A helical minibinder against a helix-turn-helix protein from Gordonia

The surface this binder covers is built mostly from target helices, with one loop at its edge. It has a greasy patch in the middle and charged side chains around it. The target is a helix-turn-helix domain containing protein from Gordonia, and the binder is a 68-residue minibinder. Every structure and every binding effect described here is calculated by computer; none has been measured in a laboratory.

Target sequence: MAGDWLVSGDRNQAARDRLYALSTEMIGRDGLDRFDLNDLARRAHCSRATVYRHVGGKRQLLEAVWAFSSTAVVAEVEKSVAGLEGRERALLAITVAVRAIRADPVIRQFVESRRVYAAADTVIHSPTIIATAAELMGLDAADGVQVRFAIRSILSIVTLPPRDPTEERVLIEVLVCAIHPE
Starting binder sequence: SEEEKAFIELAKKEIEEAKKERKEAKEKADKIKNPNVSRRAKIFADIFYGSMIAYLKEEIEETEKKLQ

Structure prediction before any mutation:
């Protein structure tokens, strides 16, 4: 399943990309609970059987949409911090991550659902994700606790929004000082 | 019941298959020349399969509670 989603240039790639884009829009507007494959097929102007052939089912599609949205956030942070180091890199990485997560309607639906606990658990226990987060924030991968603290803090800022952008900036600055001493 | 026990055994098998598929996806990602693309593909696999495994584990726990 995920192998199909990772294969670029597959004969089914364009169809999956179109179904992904429509699903992202539908989930963002209507939420996870109201998302329906019959409605997706109608909007895609294809049969329900064609939808199942490309995506395998509602559960698999939701996991793929969540995974694609998450990797898009990573890519945005990576691009933003290119050329930066130290505290400056960490400050920008966290700031962009919070902004990108909030701006993504799919991630918002997942974060506001019971799925947030499973998502957080997956993230903090993936060595690949921890190593990537460390690099993006300018931290040593061996500082896994600091990296997990940052991820937990980012989740807190997203799910328990600060009063205003000034408070958010202060919270992010406090986090950076905690994980990047001197 | 026998149906609930059968579900648990099937779900456990699906978890092991997901772990195998995750490993295979990450090995395939290692063959990608661009290191940023390779890394993102590995992250995709971890998130996709991790979420699936977490879902299945939750279903097993709920079903086990029913057997008590």
């Amino acid at each position: 399943m995920a192998g199909d989603w990772l294969v670029s240039g597959d004969r089914n790639q364009a169809a999956r990309d179109r179904l992904y884009a429509l699903s992202t829009e539908m989930i963002g507007r209507d939420g996870l609970d109201r998302f329906d494959l019959n409605d997706l097929a109608r909007r895609a102007h294809c049969s329900r059987a064609t939808v199942y052939r490309h995506v395998g089912g509602k559960r698999q599609l939701l996991e793929a949409v969540w995974a694609f949205s998450s990797t898009a956030v990573v890519a945005e942070v990576e691009k933003s911090v290119a050329g930066l180091e130290g505290r400056e890199r960490a400050l920008l990485a966290i700031t962009v991550a919070v902004r990108a997560i909030r701006a993504d309607p799919v991630i918002r639906q997942f974060v506001e659902s019971r799925r947030v606990y499973a998502a957080a658990d997956t993230v903090i226990h993936s060595p690949t994700i921890i190593a990537t987060a460390a690099e993006l924030m300018g931290l040593d991968a061996a500082d896994g606790v600091q990296v997990r603290f940052a991820i937990r803090s980012i989740l807190s800022i997203v799910t328990l929004p600060p009063r205003d952008p000034t408070e958010e900036r202060v919270l992010i600055e406090v986090l950076v000082c905690a994980i990047h001493p001197e | 019941s026998e149906e609930e026990k059968a579900f648990i055994e099937l779900a456990k098998k699906e978890i092991e298959e997901a772990k195998k598929e995750r490993k295979e996806a990450k090995e395939k990602a290692d063959k990608i020349k661009n290191p940023n693309v390779s890394r993102r593909a590995k992250i995709f696999a971890d998130i996709f399969y991790g979420s699936m495994i977490a879902y299945l584990k939750e279903e097993i726990e709920e079903t086990e509670k029913k057997l008590q």

The binder's second helix does most of the work. In the starting model, its F44 sits among target residues W5, L6, A64, A67, F68 and T71, and its I47 rests against target W66, A67 and I129. Around this greasy center, binder R39 and R40 form salt bridges with target E78, R39 also pairs with target E135, binder D46 hydrogen-bonds to target S126, and binder E58 pairs with target R114. Each design below changes one or two binder residues in the running best.

What happens if the binder's second helix takes R39Y near its start and F48I near its middle? The pair is strongly disfavored by the calculation, and the starting design stays the running best. Before the change, R39 pairs with target E78 and E135 and lies against T132, while F48 covers target A2, E63 and A64. Afterward the model cannot place the complex reliably, so no new contacts can be read. One likely factor is charge: Y39 cannot form the salt bridges that R39 makes. The two changes come together, so their shares are unknown.

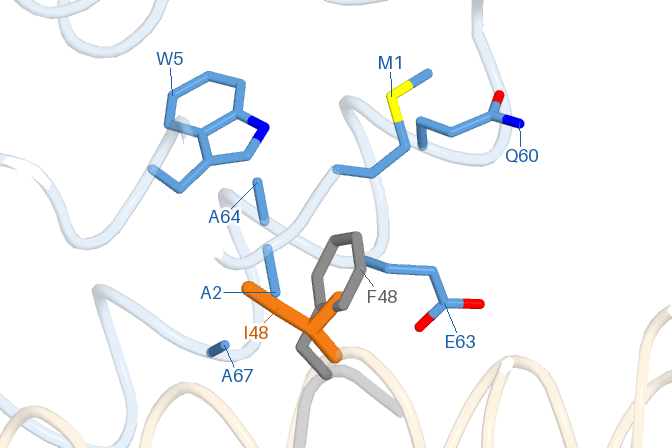
Close-up of F48I, laid onto the earlier design's pose, with the old side chain in gray, the new one in orange and target residues M1, A2, W5, Q60, E63, A64 and A67 in blue. In every panel, a dashed line is a polar contact in that particular model; the discussion ignores those that don't recur across predictions.

Would D46L and F48M, two residues apart on the same helix, suit the surface better? Predicted binding is much weaker, and the running best is unchanged. D46 starts out hydrogen-bonded to target S126, and F48 again covers A2, E63 and A64. The new model is too uncertain to show what replaces those contacts. Leucine has no polar group to keep the bond to S126, which may be part of the cost, but the pair does not separate D46L from F48M.

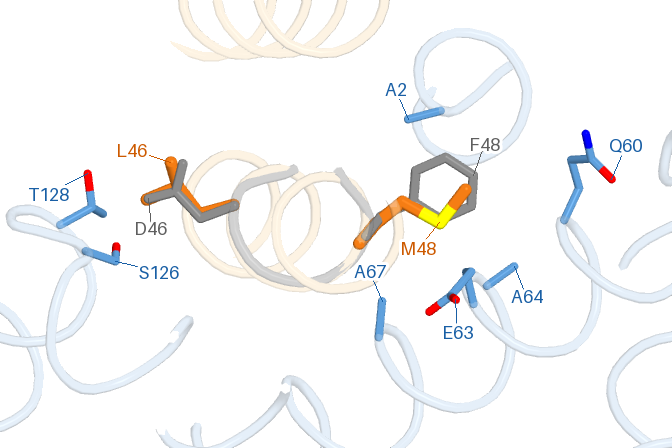
Close-up of F48M and D46L, laid onto the earlier design's pose, with target residues A2, Q60, E63, A64, A67, S126 and T128.

What if position 48 carries a charge instead, through the single change F48R? The calculation favors it, and this design becomes the running best. R48 still lies against target E63 and A64, though it gives up A2. Elsewhere, binder R40 gains contact with target V74, while F44 loses L6 and Y49 loses A2. The likely reason is charge: a positive side chain suits a spot beside the negative E63, although the model shows contact there rather than a defined salt bridge.

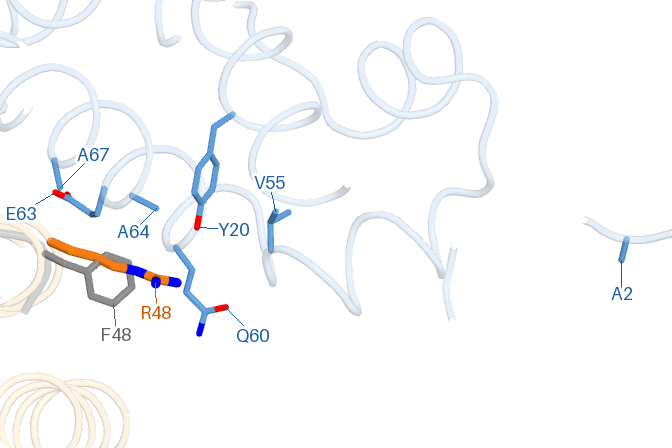
Close-up of F48R, with target residues A2, Y20, V55, Q60, E63, A64 and A67.

Can position 48 be small, as in R48S, when L56M is made one helical stretch further along? This pair is disfavored by the calculation, so R48 and L56 stay. R48 had lain against target E63 and A64; S48 only grazes E63 and A67. L56 had little more than a glancing contact with target R59, and M56 has no lasting one. Serine is probably too short to cover this spot, though L56M may also contribute.

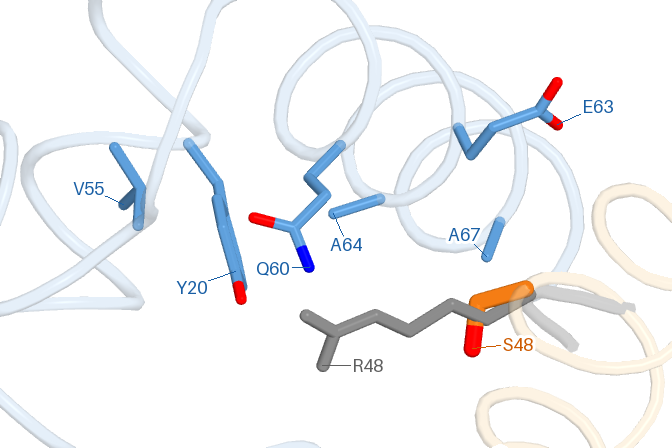
Close-up of R48S, with target residues Y20, V55, Q60, E63, A64 and A67.

How does the helix fare with R40F and K42E, an aromatic for one positive charge and a negative charge for another? Predicted binding drops sharply, and the running best stands. R40 had been paired with target E78 and resting on V74 and A75, while K42 made only slight contact with T128. No dependable model of the new contacts is available. Phenylalanine cannot keep a salt bridge to E78, a plausible part of the loss, but K42E could matter as much.

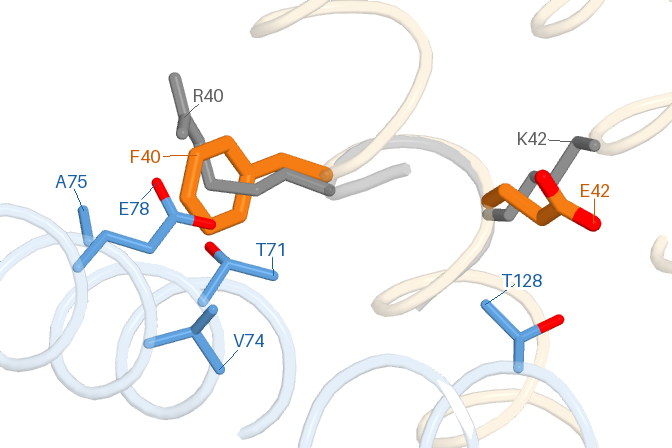
Close-up of R40F and K42E, laid onto the earlier design's pose, with target residues T71, V74, A75, E78 and T128.

And if K42E is paired instead with Y55G, toward the far end of the second helix? The result is again strongly disfavored, with nothing carried forward. Y55 had been lying against target R115, and K42 was still only grazing T128. The model gives no trustworthy position for the altered binder. Glycine has no side chain with which to cover R115, which may explain some of the loss; the effect of K42E cannot be separated from it.

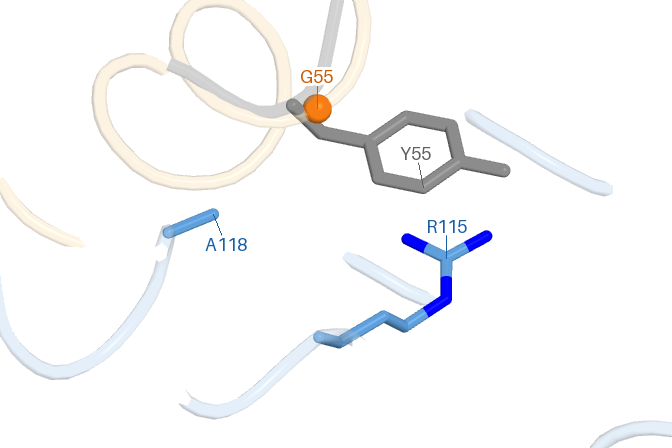
Close-up of Y55G, laid onto the earlier design's pose, with target residues R115 and A118.

What do N36K, at the start of the second helix, and R48Y, near its middle, do together? Predicted binding is stronger, and both changes enter the running best. N36 had only brushed target E78, whereas K36 lies firmly against it. Y48 keeps the contacts R48 had with target E63 and A64 and adds A2. There are losses too: binder R40 and I43 leave target V74, and the backbone bond from G50 to T122 disappears. A positive charge near E78 plausibly helps, but the gain belongs to the pair.

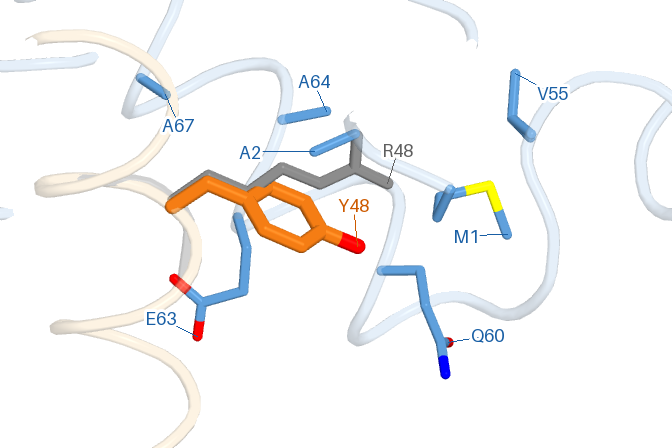
Close-up of R48Y, with target residues M1, A2, V55, Q60, E63, A64 and A67.

Could the greasy center accept a charge, with F44K made alongside Y55F? The calculation disfavors this design, and the running best keeps F44 and Y55. F44 had touched target W5, A67, F68 and T71; K44 keeps only W5 and T71. Y55 had rested on target R59, while F55 moves to R114 and R115. Several neighbors gain contacts, including G50, whose backbone bonds to T122 again, yet the outcome is still worse. Lysine's charge is probably a poor match for the greasy surface, though Y55F could also play a part.

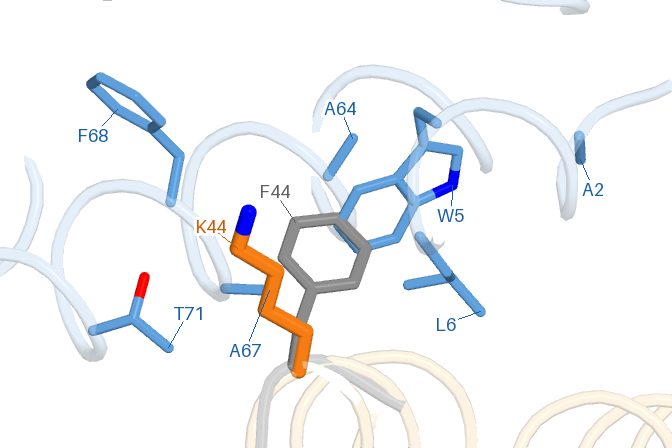
Close-up of F44K, with target residues A2, W5, L6, A64, A67, F68 and T71.

Is F44K alone enough to matter? It is: predicted binding is weaker, and F44 stays. This time K44 holds on only to target T71, losing W5, A67 and F68, and binder A41 loses its contact with L6. Here the effect belongs to one change. It fits the idea that a charged side chain cannot replace a greasy aromatic one among these residues.

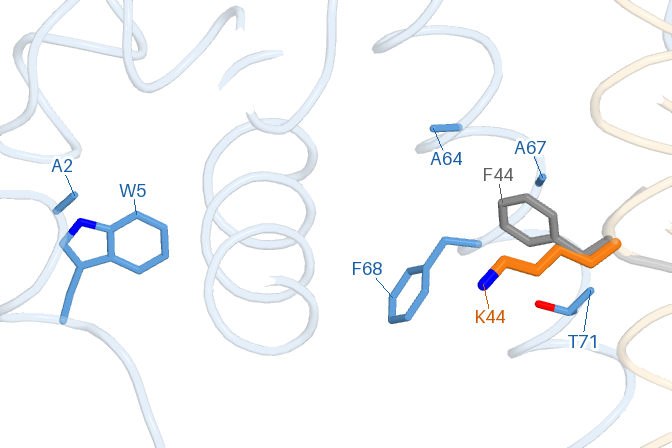
Close-up of F44K, with target residues A2, W5, A64, A67, F68 and T71.

Does the picture change when F44K is joined by R40Y, one helical turn earlier? The calculation sees no real difference from the running best, so neither change is carried forward. K44 again keeps only target T71. But R40, which had just its salt bridge with target E78, becomes a Y40 that lies on V74 and A75 and hydrogen-bonds to both E78 and the backbone of A75. Since F44K alone is disfavored, Y40 appears to offset its cost, perhaps because tyrosine is both aromatic and polar.

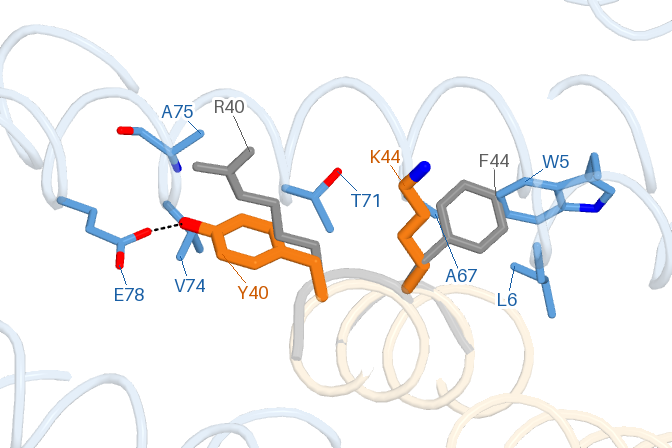
Close-up of F44K and R40Y, with target residues W5, L6, A67, T71, V74, A75 and E78.

How much do two tyrosine hydroxyls matter, if Y48F and Y55F remove them together? Predicted binding is weaker, and both tyrosines stay. The listed contacts hardly explain it: F48 still covers target A2, E63 and A64, and F55 still rests on R59. Binder F44 even regains L6, and G50's backbone regains its bond to T122, while A41 loses L6. The lost polarity may count near these charged target residues, but the model shows no specific bond that disappears.

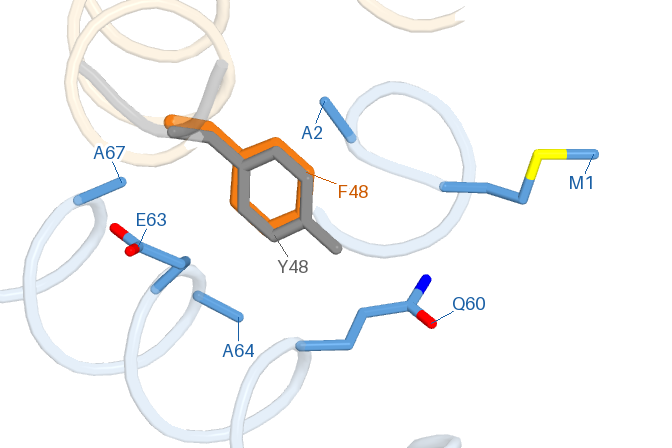
Close-up of Y48F, with target residues M1, A2, Q60, E63, A64 and A67.

What comes of I47L in the greasy center and E58L near the end of the helix? The pair is favored by the calculation and becomes the running best. L47 keeps all of I47's contacts, with target W66, A67, S70 and I129, and its backbone now bonds to W66. The backbones of G50 and M52 also bond to target T122 and E63. On the other side, E58's salt bridge with R114 is gone, and L58 barely reaches that residue. Leucine matches isoleucine in size and greasiness, so the center stays filled; which change brings the gain is not settled.

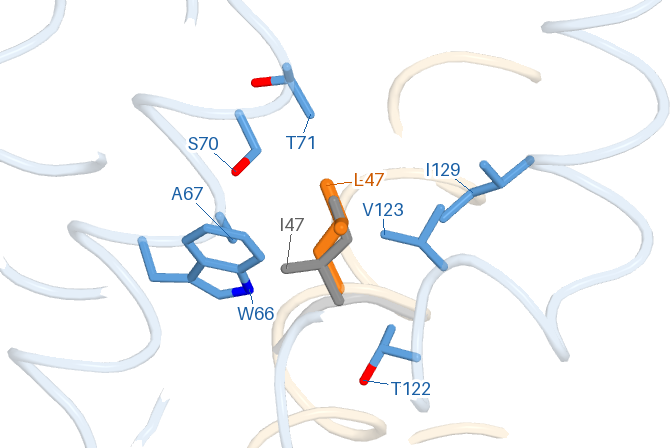
Close-up of I47L, with target residues W66, A67, S70, T71, T122, V123 and I129.

Can position 47 shrink, with L47A made together with K36Q? Predicted binding is much weaker, and the running best does not change. A47 keeps target A67 but loses W66, S70 and I129, along with the backbone bond to W66. Q36 has the same faint contact with target E78 that K36 had. Alanine is probably too small to fill the space, which makes L47A the likelier cause, though K36Q also removes a positive charge.

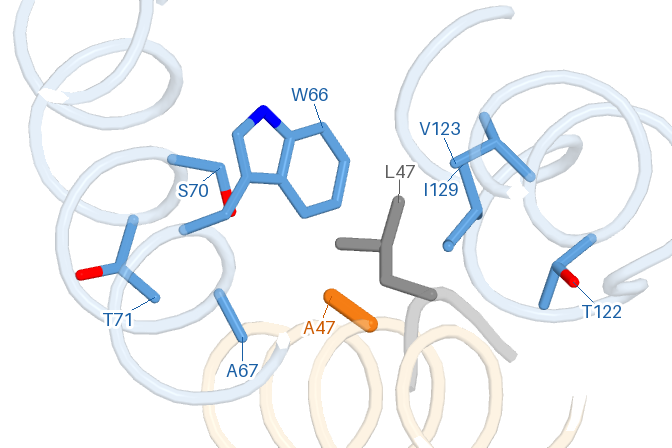
Close-up of L47A, with target residues W66, A67, S70, T71, T122, V123 and I129.

What if the start of the helix takes K36R and R40Y, with F44 left in place? Predicted binding is stronger, and both changes join the running best. K36 had only brushed target E78; R36 lies against it and forms a salt bridge. R40 gives up its own salt bridge with E78, but Y40 hydrogen-bonds to E78 and to the backbone of A75, while resting on V74, A75 and E78. Charge at 36 and a polar aromatic at 40 seem to suit this corner, and the credit is shared.

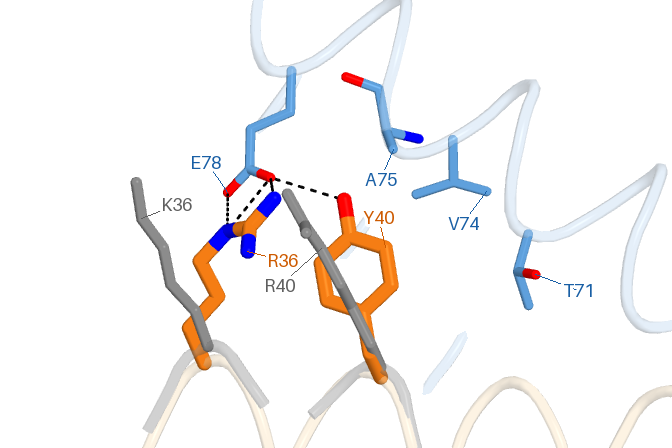
Close-up of R40Y and K36R, with target residues T71, V74, A75 and E78.

Does a larger, polar side chain suit position 47, in L47Y with M52H? The calculation strongly disfavors the pair, and the running best stays as it is. L47 had been set among target W66, A67, S70 and I129, and M52 had lain on R59 and E63, with backbone bonds from both residues. The new arrangement cannot be modelled with confidence. Tyrosine may be too bulky where leucine fits, but M52H could share the blame.

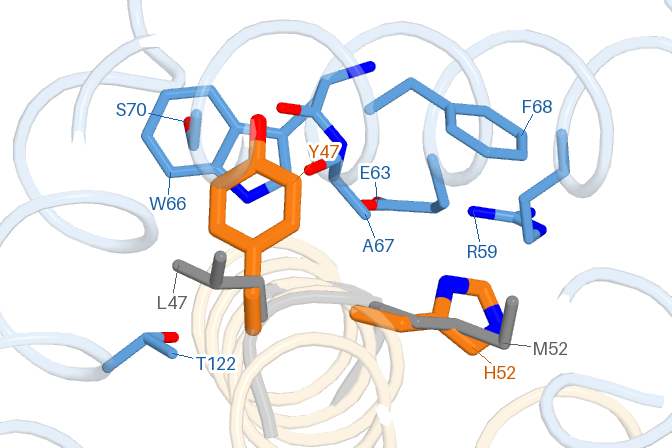
Close-up of L47Y and M52H, laid onto the earlier design's pose, with target residues R59, E63, W66, A67, F68, S70 and T122.

The overall best is therefore the design with K36R and R40Y added. Compared with the starting binder it carries N36R, R40Y, I47L, F48Y and E58L, and its predicted binding is far stronger.

Best design sequence: SEEEKAFIELAKKEIEEAKKERKEAKEKADKIKNPRVSRYAKIFADLYYGSMIAYLKLEIEETEKKLQ

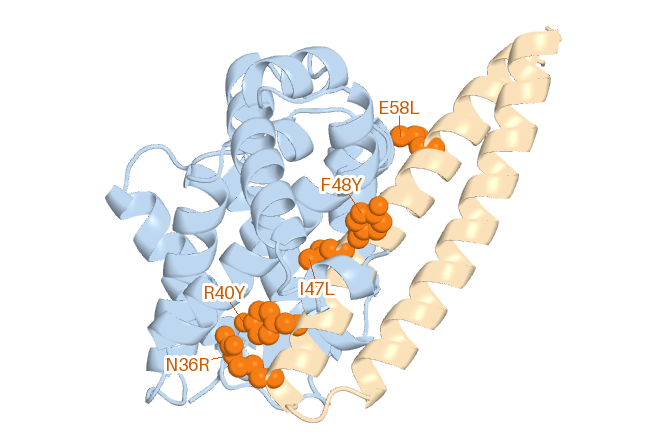
The whole final complex, with the target in pale blue, the binder in pale orange and the side chains that differ from the start as orange spheres.

What this target wants, as far as the predictions go, is a second helix with a greasy center and a polar, charged rim. Binder position 44 favors a large greasy aromatic: F44 meets target W5, L6, A67, F68 and T71, and lysine there is disfavored on its own. Position 47 favors a mid-sized greasy side chain. Leucine and isoleucine both serve, while alanine and tyrosine appear only in strongly disfavored pairs.

Near target E78, the predictions favor a positive charge at position 36 and tyrosine at 40. Arginine also works at 40, but phenylalanine fares badly there in a pair with K42E. At 48, beside target E63 and A64, the favored designs carry arginine or tyrosine, both long and partly polar; isoleucine, methionine, serine and phenylalanine all fall in disfavored pairs.

Other advice is more tentative, because the evidence comes from pairs. It seems wise to keep R39 for target E135, D46 for target S126, and Y55 near target R114 and R115, and to avoid a negative charge at 42. The salt bridge from E58 to target R114 looks dispensable, since a favored pair gives it up. Above all, the predictions advise against putting charge into the greasy center or leaving it underfilled.